Side-chain changes in a minibinder modelled against ribonuclease VapC22

The starting design was an 85-residue minibinder that laid one face of its first helix across helices, loops and a strand of the bacterial ribonuclease VapC22. All structures and effects described here are predictions from a structural model, plausible but not verified by experiment.

Target sequence: MKLLLDTHTLLWLVEGDAKLTERAADVVADSEAELFLSPASCWELGIKVGLGKIQLQEPLVDYLHDAVRLYELTVLPIGFAHVARVATLPHHHKDPFDRLLVAQALENGLTLLSGDKQLDAYGVARIW

Starting design: SNKEEEKKRKKYRRKSQIKYNRKRGKYRKKLNKYLDDYRKKNGLPSDAEDEEVRKAKRAFSEKLEKLYAAVKAEEEREFLEDIAQ

In silico complex, binder last:
């Protein structure tokens, strides 16, 4: 199963937050799971750290490198096909980071690992 | 086969990492609450770094080292039990 993490899922996984459900933890642990991270989520995290809304236990660059190494994440580049898909998405909500994650998931056949039920309106596969 | 054993090792490695992170998160919350209460009780700034604070942080680090070792030992035991079946 090919899973694309959203920003909150990444944080809850690394920090051991109880908001990560047992189901989400089980699918992450599955040896057949391929785990993807978008630069969009990395950028969103960087913005929130810079605004003081999120405080990390280490510098952001080290935090991301550690997460990628420990969970064997594949960073999925943002291509023109993803950007073009965003432009045609219905306007169910306005979060530009979520809309790009949905576009990447649809274009690459990924399932979102996200607790955000609002993303279901796009017809993307989602597990939580 | 070697591929099947490698898949099982990956499974148990990911499970143990999630377990370690969850327990570490709980310990960190307890440390932070202790330090906040200590600093307030003694009229100290929220970022004070006196000897009591440094001592508590060292104890936390030692507790994490023991936790990591225990989690890795459990991971190995569970993996070996699984491949023996």
């Amino acid at each position: 199963m090919k899973l694309l993490l959203d920003t909150h899922t990444l944080l809850w996984l690394v920090e051991g937050d109880a908001k990560l459900t047992e189901r989400a933890a089980d699918v992450v642990a599955d040896s057949e799971a391929e785990l993807f991270l978008s630069p969009a989520s990395c950028w969103e995290l960087g913005i929130k750290v810079g605004l003081g809304k999120i405080q990390l236990q280490e510098p952001l660059v080290d935090y991301l490198h550690d997460a990628v190494r420990l969970y064997e994440l594949t960073v999925l580049p943002i291509g023109f096909a993803h950007v073009a898909r965003v432009a045609t998405l219905p306007h169910h909500h306005k979060d530009p980071f979520d809309r790009l994650l949905v576009a990447q998931a649809l274009e690459n056949g990924l399932t979102l690992l996200s607790g955000d039920k609002q993303l279901d309106a796009y017809g993307v596969a989602r597990i939580w | 086969s070697n591929k099947e054993e490698e898949k099982k090792r990956k499974k148990y490695r990911r499970k143990s990492q999630i377990k370690y992170n969850r327990k570490r998160g709980k310990y960190r919350k307890k440390l932070n609450k202790y330090l906040d209460d200590y600093r307030k009780k003694n009229g100290l700034p929220s970022d004070a770094e006196d000897e009591e604070v440094r001592k508590a942080k060292r104890a936390f680090s030692e507790k994490l080292e023991k936790l990591y070792a225990a989690v890795k030992a459990e991971e190995e035991r569970e993996f070996l039990e699984d491949i023996a079946q």

Near the beginning of that helix, binder Lys7 formed a salt bridge with target Glu32, while binder Lys10 and Arg13 paired with target Glu72. Binder Arg14 hydrogen-bonded to the backbone of target Val28, Asp30 and Ala33, and binder Gln17 and Ile18 rested against largely hydrophobic side chains. Further along, binder Asn21, Arg22 and Arg24 bonded to the target backbone at Leu13, Val14 and Leu20, and binder Arg28 lay against target Gln57. Each variant changed binder residues in the working design, meaning the best design up to that point.

Asn21Tyr with Arg28Leu gave a large predicted loss of affinity. Binder Asn21 had hydrogen-bonded to target Tyr71 and the backbone of target Leu13 and Val14, and binder Arg28 had touched target Gln57. The variant could not be placed reliably on the target. A tyrosine ring may be too bulky here, but the two changes could not be separated.

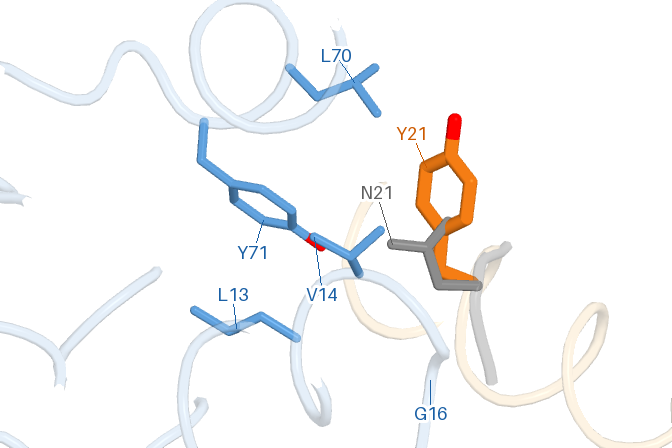
Asn21Tyr near target Leu13, Val14 and Tyr71, with the old side chain in gray, the new one in orange and target residues in blue. The close-ups each come from a single predicted structure, whose polar contacts are dashed; the discussion ignores those that don't recur across predictions.

With Lys7Glu and Lys10Gln, predicted affinity decreased sharply. The lysines had paired with target Glu32 and Glu72, and no dependable binding mode emerged without them. Reversing one positive charge and removing another probably suited this acidic patch poorly.

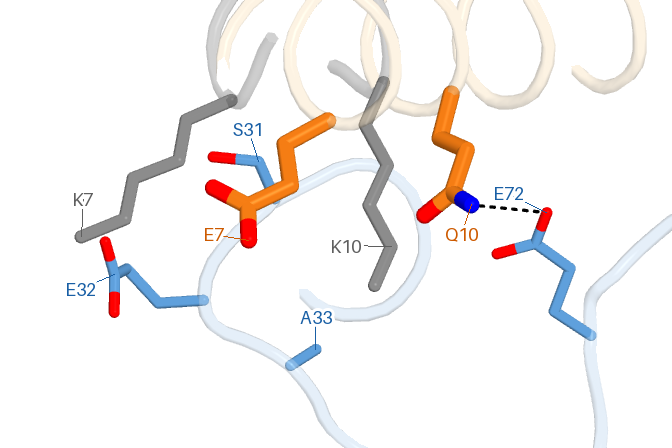
Lys7Glu and Lys10Gln with target Ser31, Glu32, Ala33 and Glu72.

The combination of Arg14Glu and Arg22Lys was expected to reduce affinity greatly. Both arginines had donated hydrogen bonds to the target backbone, which glutamate cannot do and lysine does with fewer geometric options. Either change could have contributed, and the variant's position on the target was uncertain.

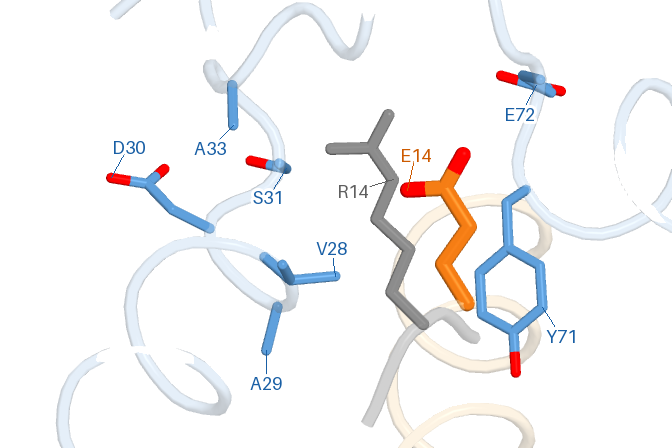
Arg14Glu with target Val28, Asp30, Ala33 and Glu72.

Gln17Ile with Asn21Leu left predicted affinity about the same, and the pair was not kept. Binder Ile17 lay against target Leu70 and Tyr71, as the glutamine had. Binder Leu21 gave up the asparagine's hydrogen bonds but touched target Val14 and Tyr71, suggesting that nonpolar contact could stand in for those bonds.

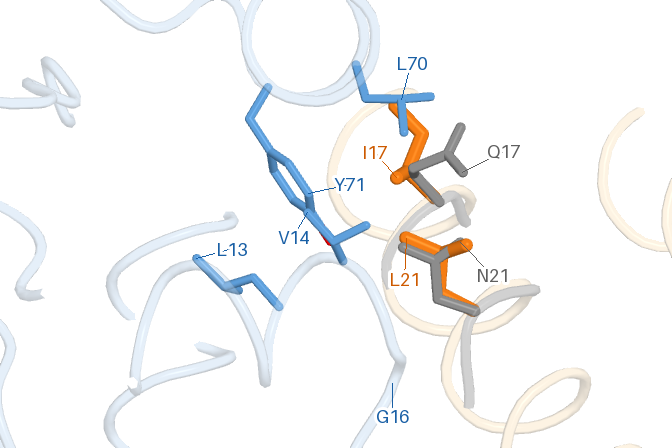
Gln17Ile and Asn21Leu with target Val14, Leu70 and Tyr71.

Ile18Tyr produced a predicted loss. The isoleucine had nestled among target Leu13, Ala25 and Val28, whereas the tyrosine variant had no well-defined placement. This hydrophobic patch may have too little room for an aromatic ring.

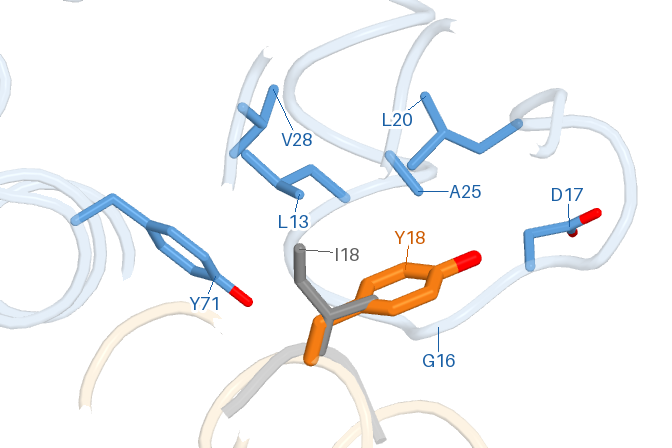
Ile18Tyr with target Leu13, Ala25 and Val28.

Lys33Ala made no appreciable difference to predicted affinity and was set aside. Neither residue at this site, further along the first helix, made lasting contact with the target.

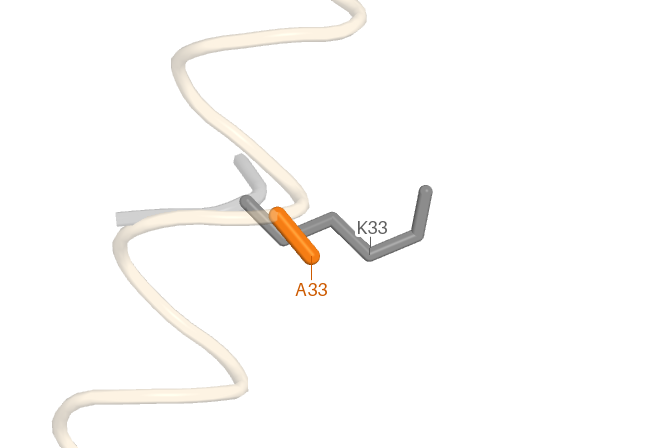
Lys33Ala, with no target residue near enough to be drawn.

For Arg22Val, the result was a large predicted loss. The arginine had lain against target Gly16 and hydrogen-bonded to the backbone of target Leu20. The variant could not be positioned with confidence, perhaps because valine's short, nonpolar side chain cannot supply that bond.

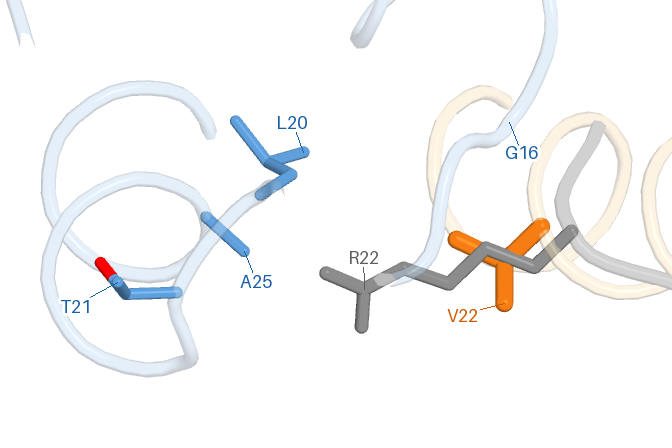
Arg22Val with target Gly16, Leu20 and Thr21.

Arg22Ile decreased predicted affinity, though less steeply than valine had. Isoleucine offers more nonpolar surface but still no side-chain donor for the target loop. With the bound arrangement again uncertain, contacts could not explain the difference between the two.

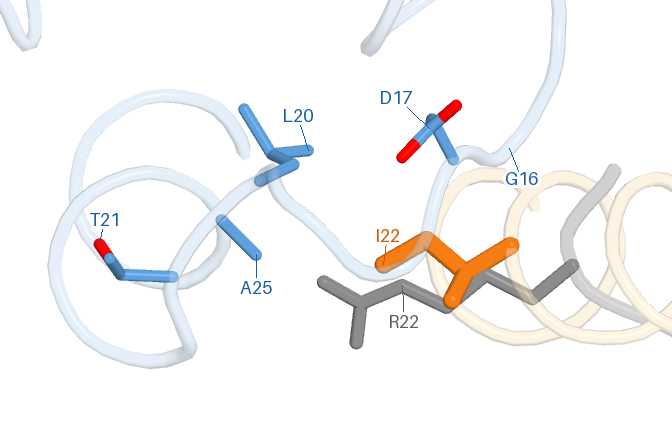
Arg22Ile with target Gly16, Asp17 and Leu20.

Arg22Asn was also expected to reduce affinity, and it yielded no trustworthy complex. Asparagine can donate hydrogen bonds but is much shorter than arginine, so polarity alone appeared insufficient to engage target Leu20. The starting sequence remained the working design.

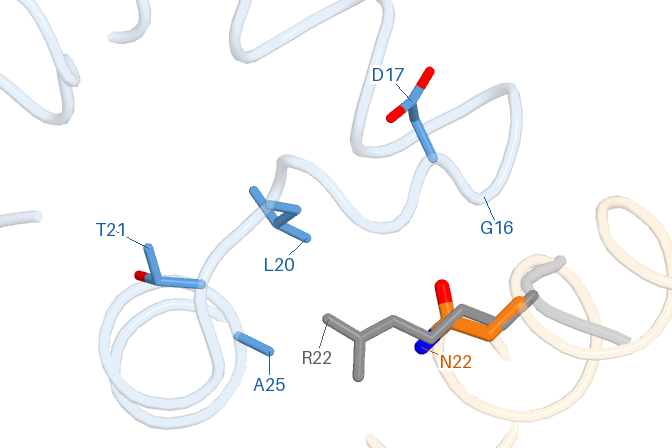
Arg22Asn with target Gly16, Leu20 and Ala25.

Lys10Arg brought a predicted gain and entered the working design. The arginine kept the salt bridge to target Glu72 and also rested against that residue, plausibly because its broad guanidinium group offers more surface with the same charge. Elsewhere, binder Lys11 reached target Ser31, and binder Arg14 and Ile18 met target Tyr71, although Arg14 lost its bond to the backbone of target Asp30.

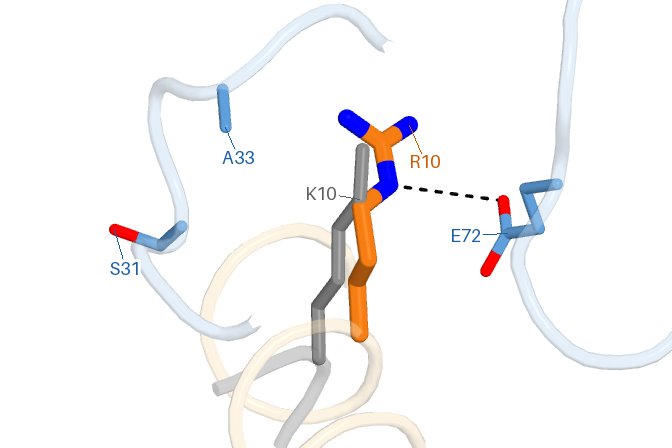
Lys10Arg with target Ser31, Ala33 and Glu72.

When Ile18Trp was combined with Arg28Lys, predicted affinity decreased. Binder Lys28 still touched target Gln57. The tryptophan kept target Leu13 and Ala25 as neighbors but exchanged target Val28 and Tyr71 for Gly16 and Leu20, and binder Arg22 lost a salt bridge it had by then formed with target Glu22. Together with the tyrosine result, this suggested that large rings fit position 18 poorly, though the tryptophan was not tested alone.

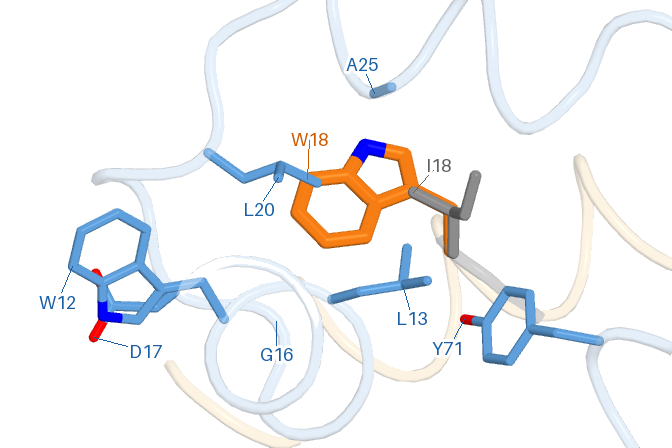
Ile18Trp with target Leu13, Gly16, Leu20 and Ala25.

Ala59Lys was essentially neutral for predicted affinity and was not adopted from this variant. The site lay on the binder's second helix, where neither side chain consistently reached the target.

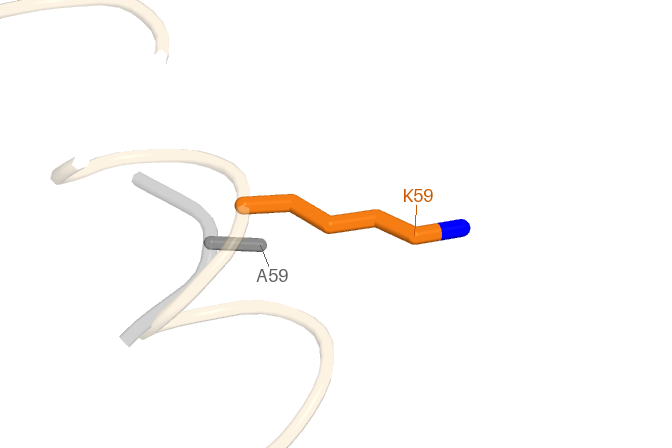
Ala59Lys, with no target residue within drawing distance.

Lys11Phe together with Arg14Gly led to a large predicted loss. Binder Lys11 had touched target Ser31, while binder Arg14 had lain against target Ala29, Leu35 and Tyr71 and bonded to the target backbone at Ala33 and Tyr71. No reliable complex was obtained. Glycine removes that whole side chain and tends to weaken helices, a likely cause, although the phenylalanine may have contributed.

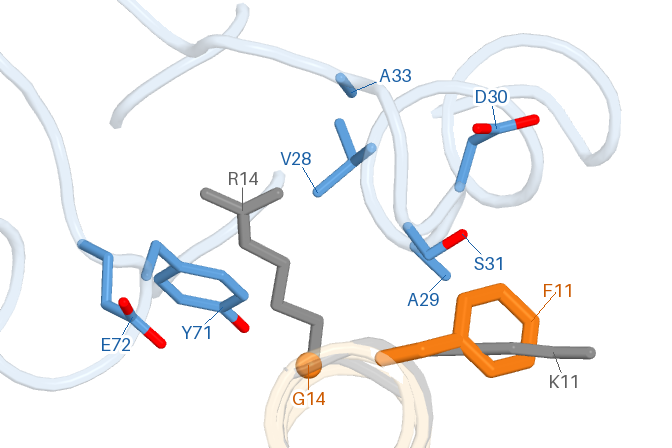
Lys11Phe and Arg14Gly, laid onto the earlier design's pose, with target Ala29, Ser31, Ala33 and Tyr71.

After Asp36Ser, predicted affinity was about unchanged, and the aspartate was retained. This position on the first helix had no persistent target partner before or after.

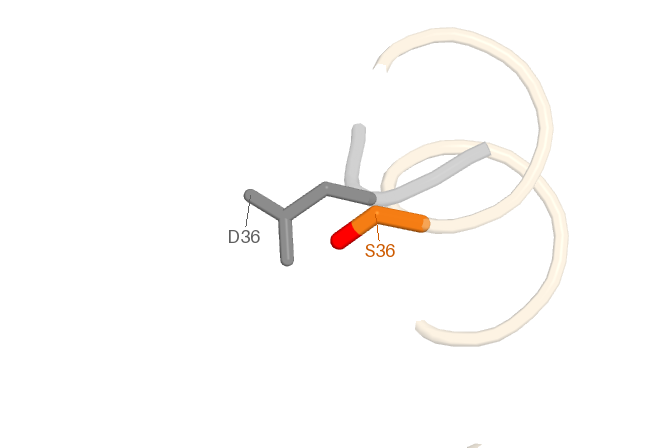
Asp36Ser, with no target residue close enough to show.

Lys30Glu had little predicted effect and was not carried forward. Neither residue steadily engaged the target, which probably explains why this part of the first helix tolerated a charge reversal.

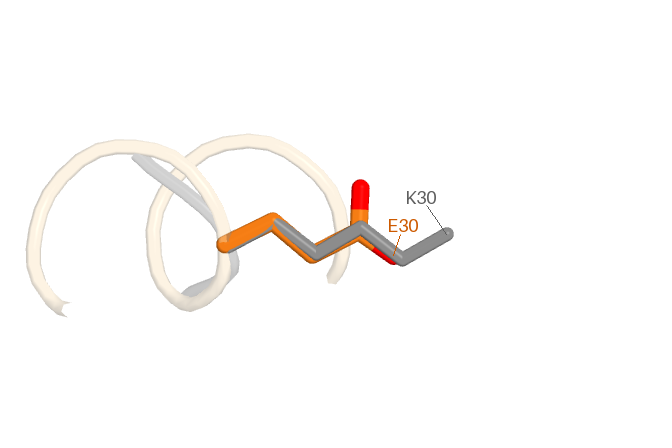
Lys30Glu, with no target residue near enough to appear.

Gly25Asn was expected to enhance affinity and became part of the working design. The glycine had only grazed target Glu15, whereas the asparagine lay against target Gly16 and hydrogen-bonded to its backbone. Binder Arg14 also gained contact with target Val28. A small polar side chain seemed well suited to this loop, where the target's glycine leaves the backbone accessible.

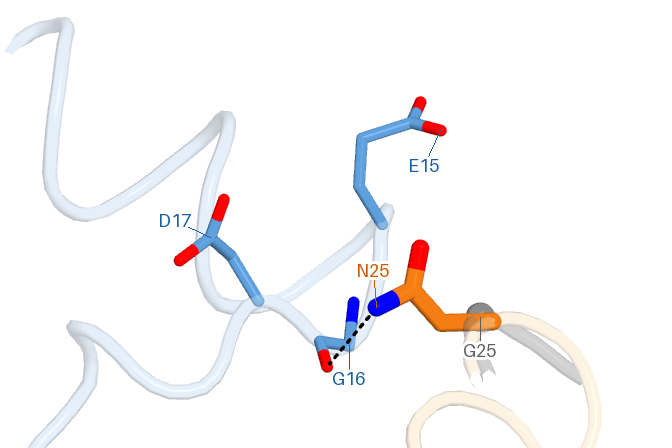
Gly25Asn with target Glu15, Gly16 and Asp17.

With Asn21Asp and Ala59Lys, predicted affinity increased, and both changes were kept. Binder Asp21 retained the contact with target Val14 and the hydrogen bond to target Tyr71, but lost the bonds to the backbone of target Leu13 and Val14. The backbones of binder Gln17 and Ile18 gained hydrogen bonds to target Tyr71. Binder Lys59 made no stable contact and had been neutral alone, so the aspartate was the likelier source of the gain, perhaps by helping to seat that tyrosine against the helix.

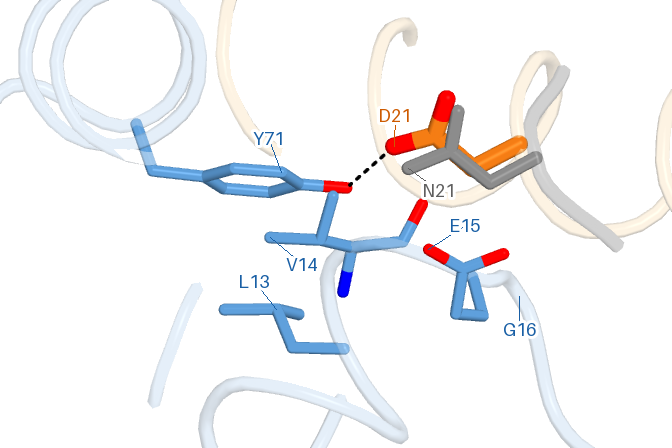
Asn21Asp with target Leu13, Val14 and Tyr71.

Lys11Asn with Arg22Lys caused a large predicted loss and was discarded. Binder Asn11 stayed against target Ser31 and added a bond to the backbone of target Ala29. Binder Lys22 still touched target Gly16 but lost both the bond to the backbone of target Leu20 and the salt bridge with target Glu22. Although the changes were not separated, these contacts and the other substitutions at position 22 suggested that positive charge alone could not replace arginine.

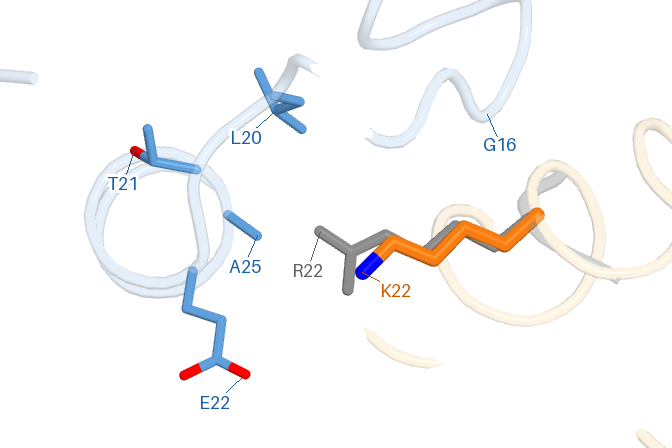
Arg22Lys with target Gly16, Leu20 and Glu22.

The best design overall carried Lys10Arg, Asn21Asp, Gly25Asn and Ala59Lys. It showed a large predicted gain over the start, and its interface was modelled with confidence. In that complex, binder Arg10 lay against target Glu72 and bonded to the backbone of target Ser31, and binder Asn25 rested on target Gly16, although the Arg10 salt bridge and Asn25 hydrogen bond seen earlier were not evident.

Final design: SNKEEEKKRRKYRRKSQIKYDRKRNKYRKKLNKYLDDYRKKNGLPSDAEDEEVRKAKRKFSEKLEKLYAAVKAEEEREFLEDIAQ

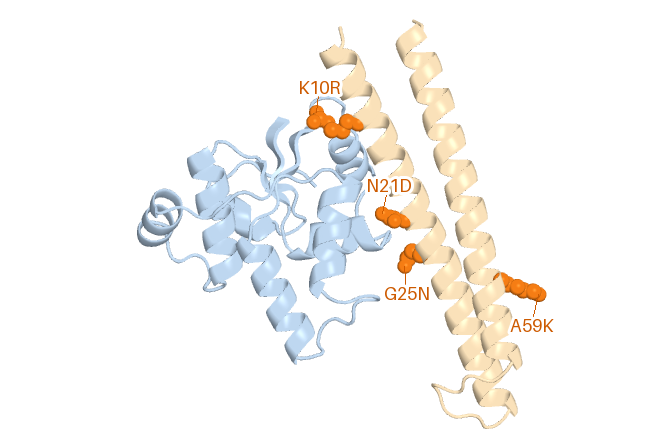
The whole final complex, with the target in pale blue, the binder in pale orange and the side chains that differ from the start as orange spheres.

Against this target, the predictions favor a helix that presents positive side chains at binder positions 7, 10 and 13 to target Glu32 and Glu72, with arginine preferred over lysine at 10. They favor arginine at 22 and probably at 14, where a long side chain can both lie along the target and bond to its backbone. Between them, they favor a compact hydrophobic residue such as isoleucine at 18, facing target Leu13, Ala25 and Val28, and apparently aspartate at 21 as a partner for target Tyr71. Asparagine at 25 extends the interface onto target Gly16. The predictions argue against aromatic rings at 18, any of the tested replacements for Arg22 and, on the evidence of paired changes, removing Arg14 or the positive charges at 7 and 10. Binder positions 30, 33, 36 and 59 lie outside the interface and offer little expected benefit.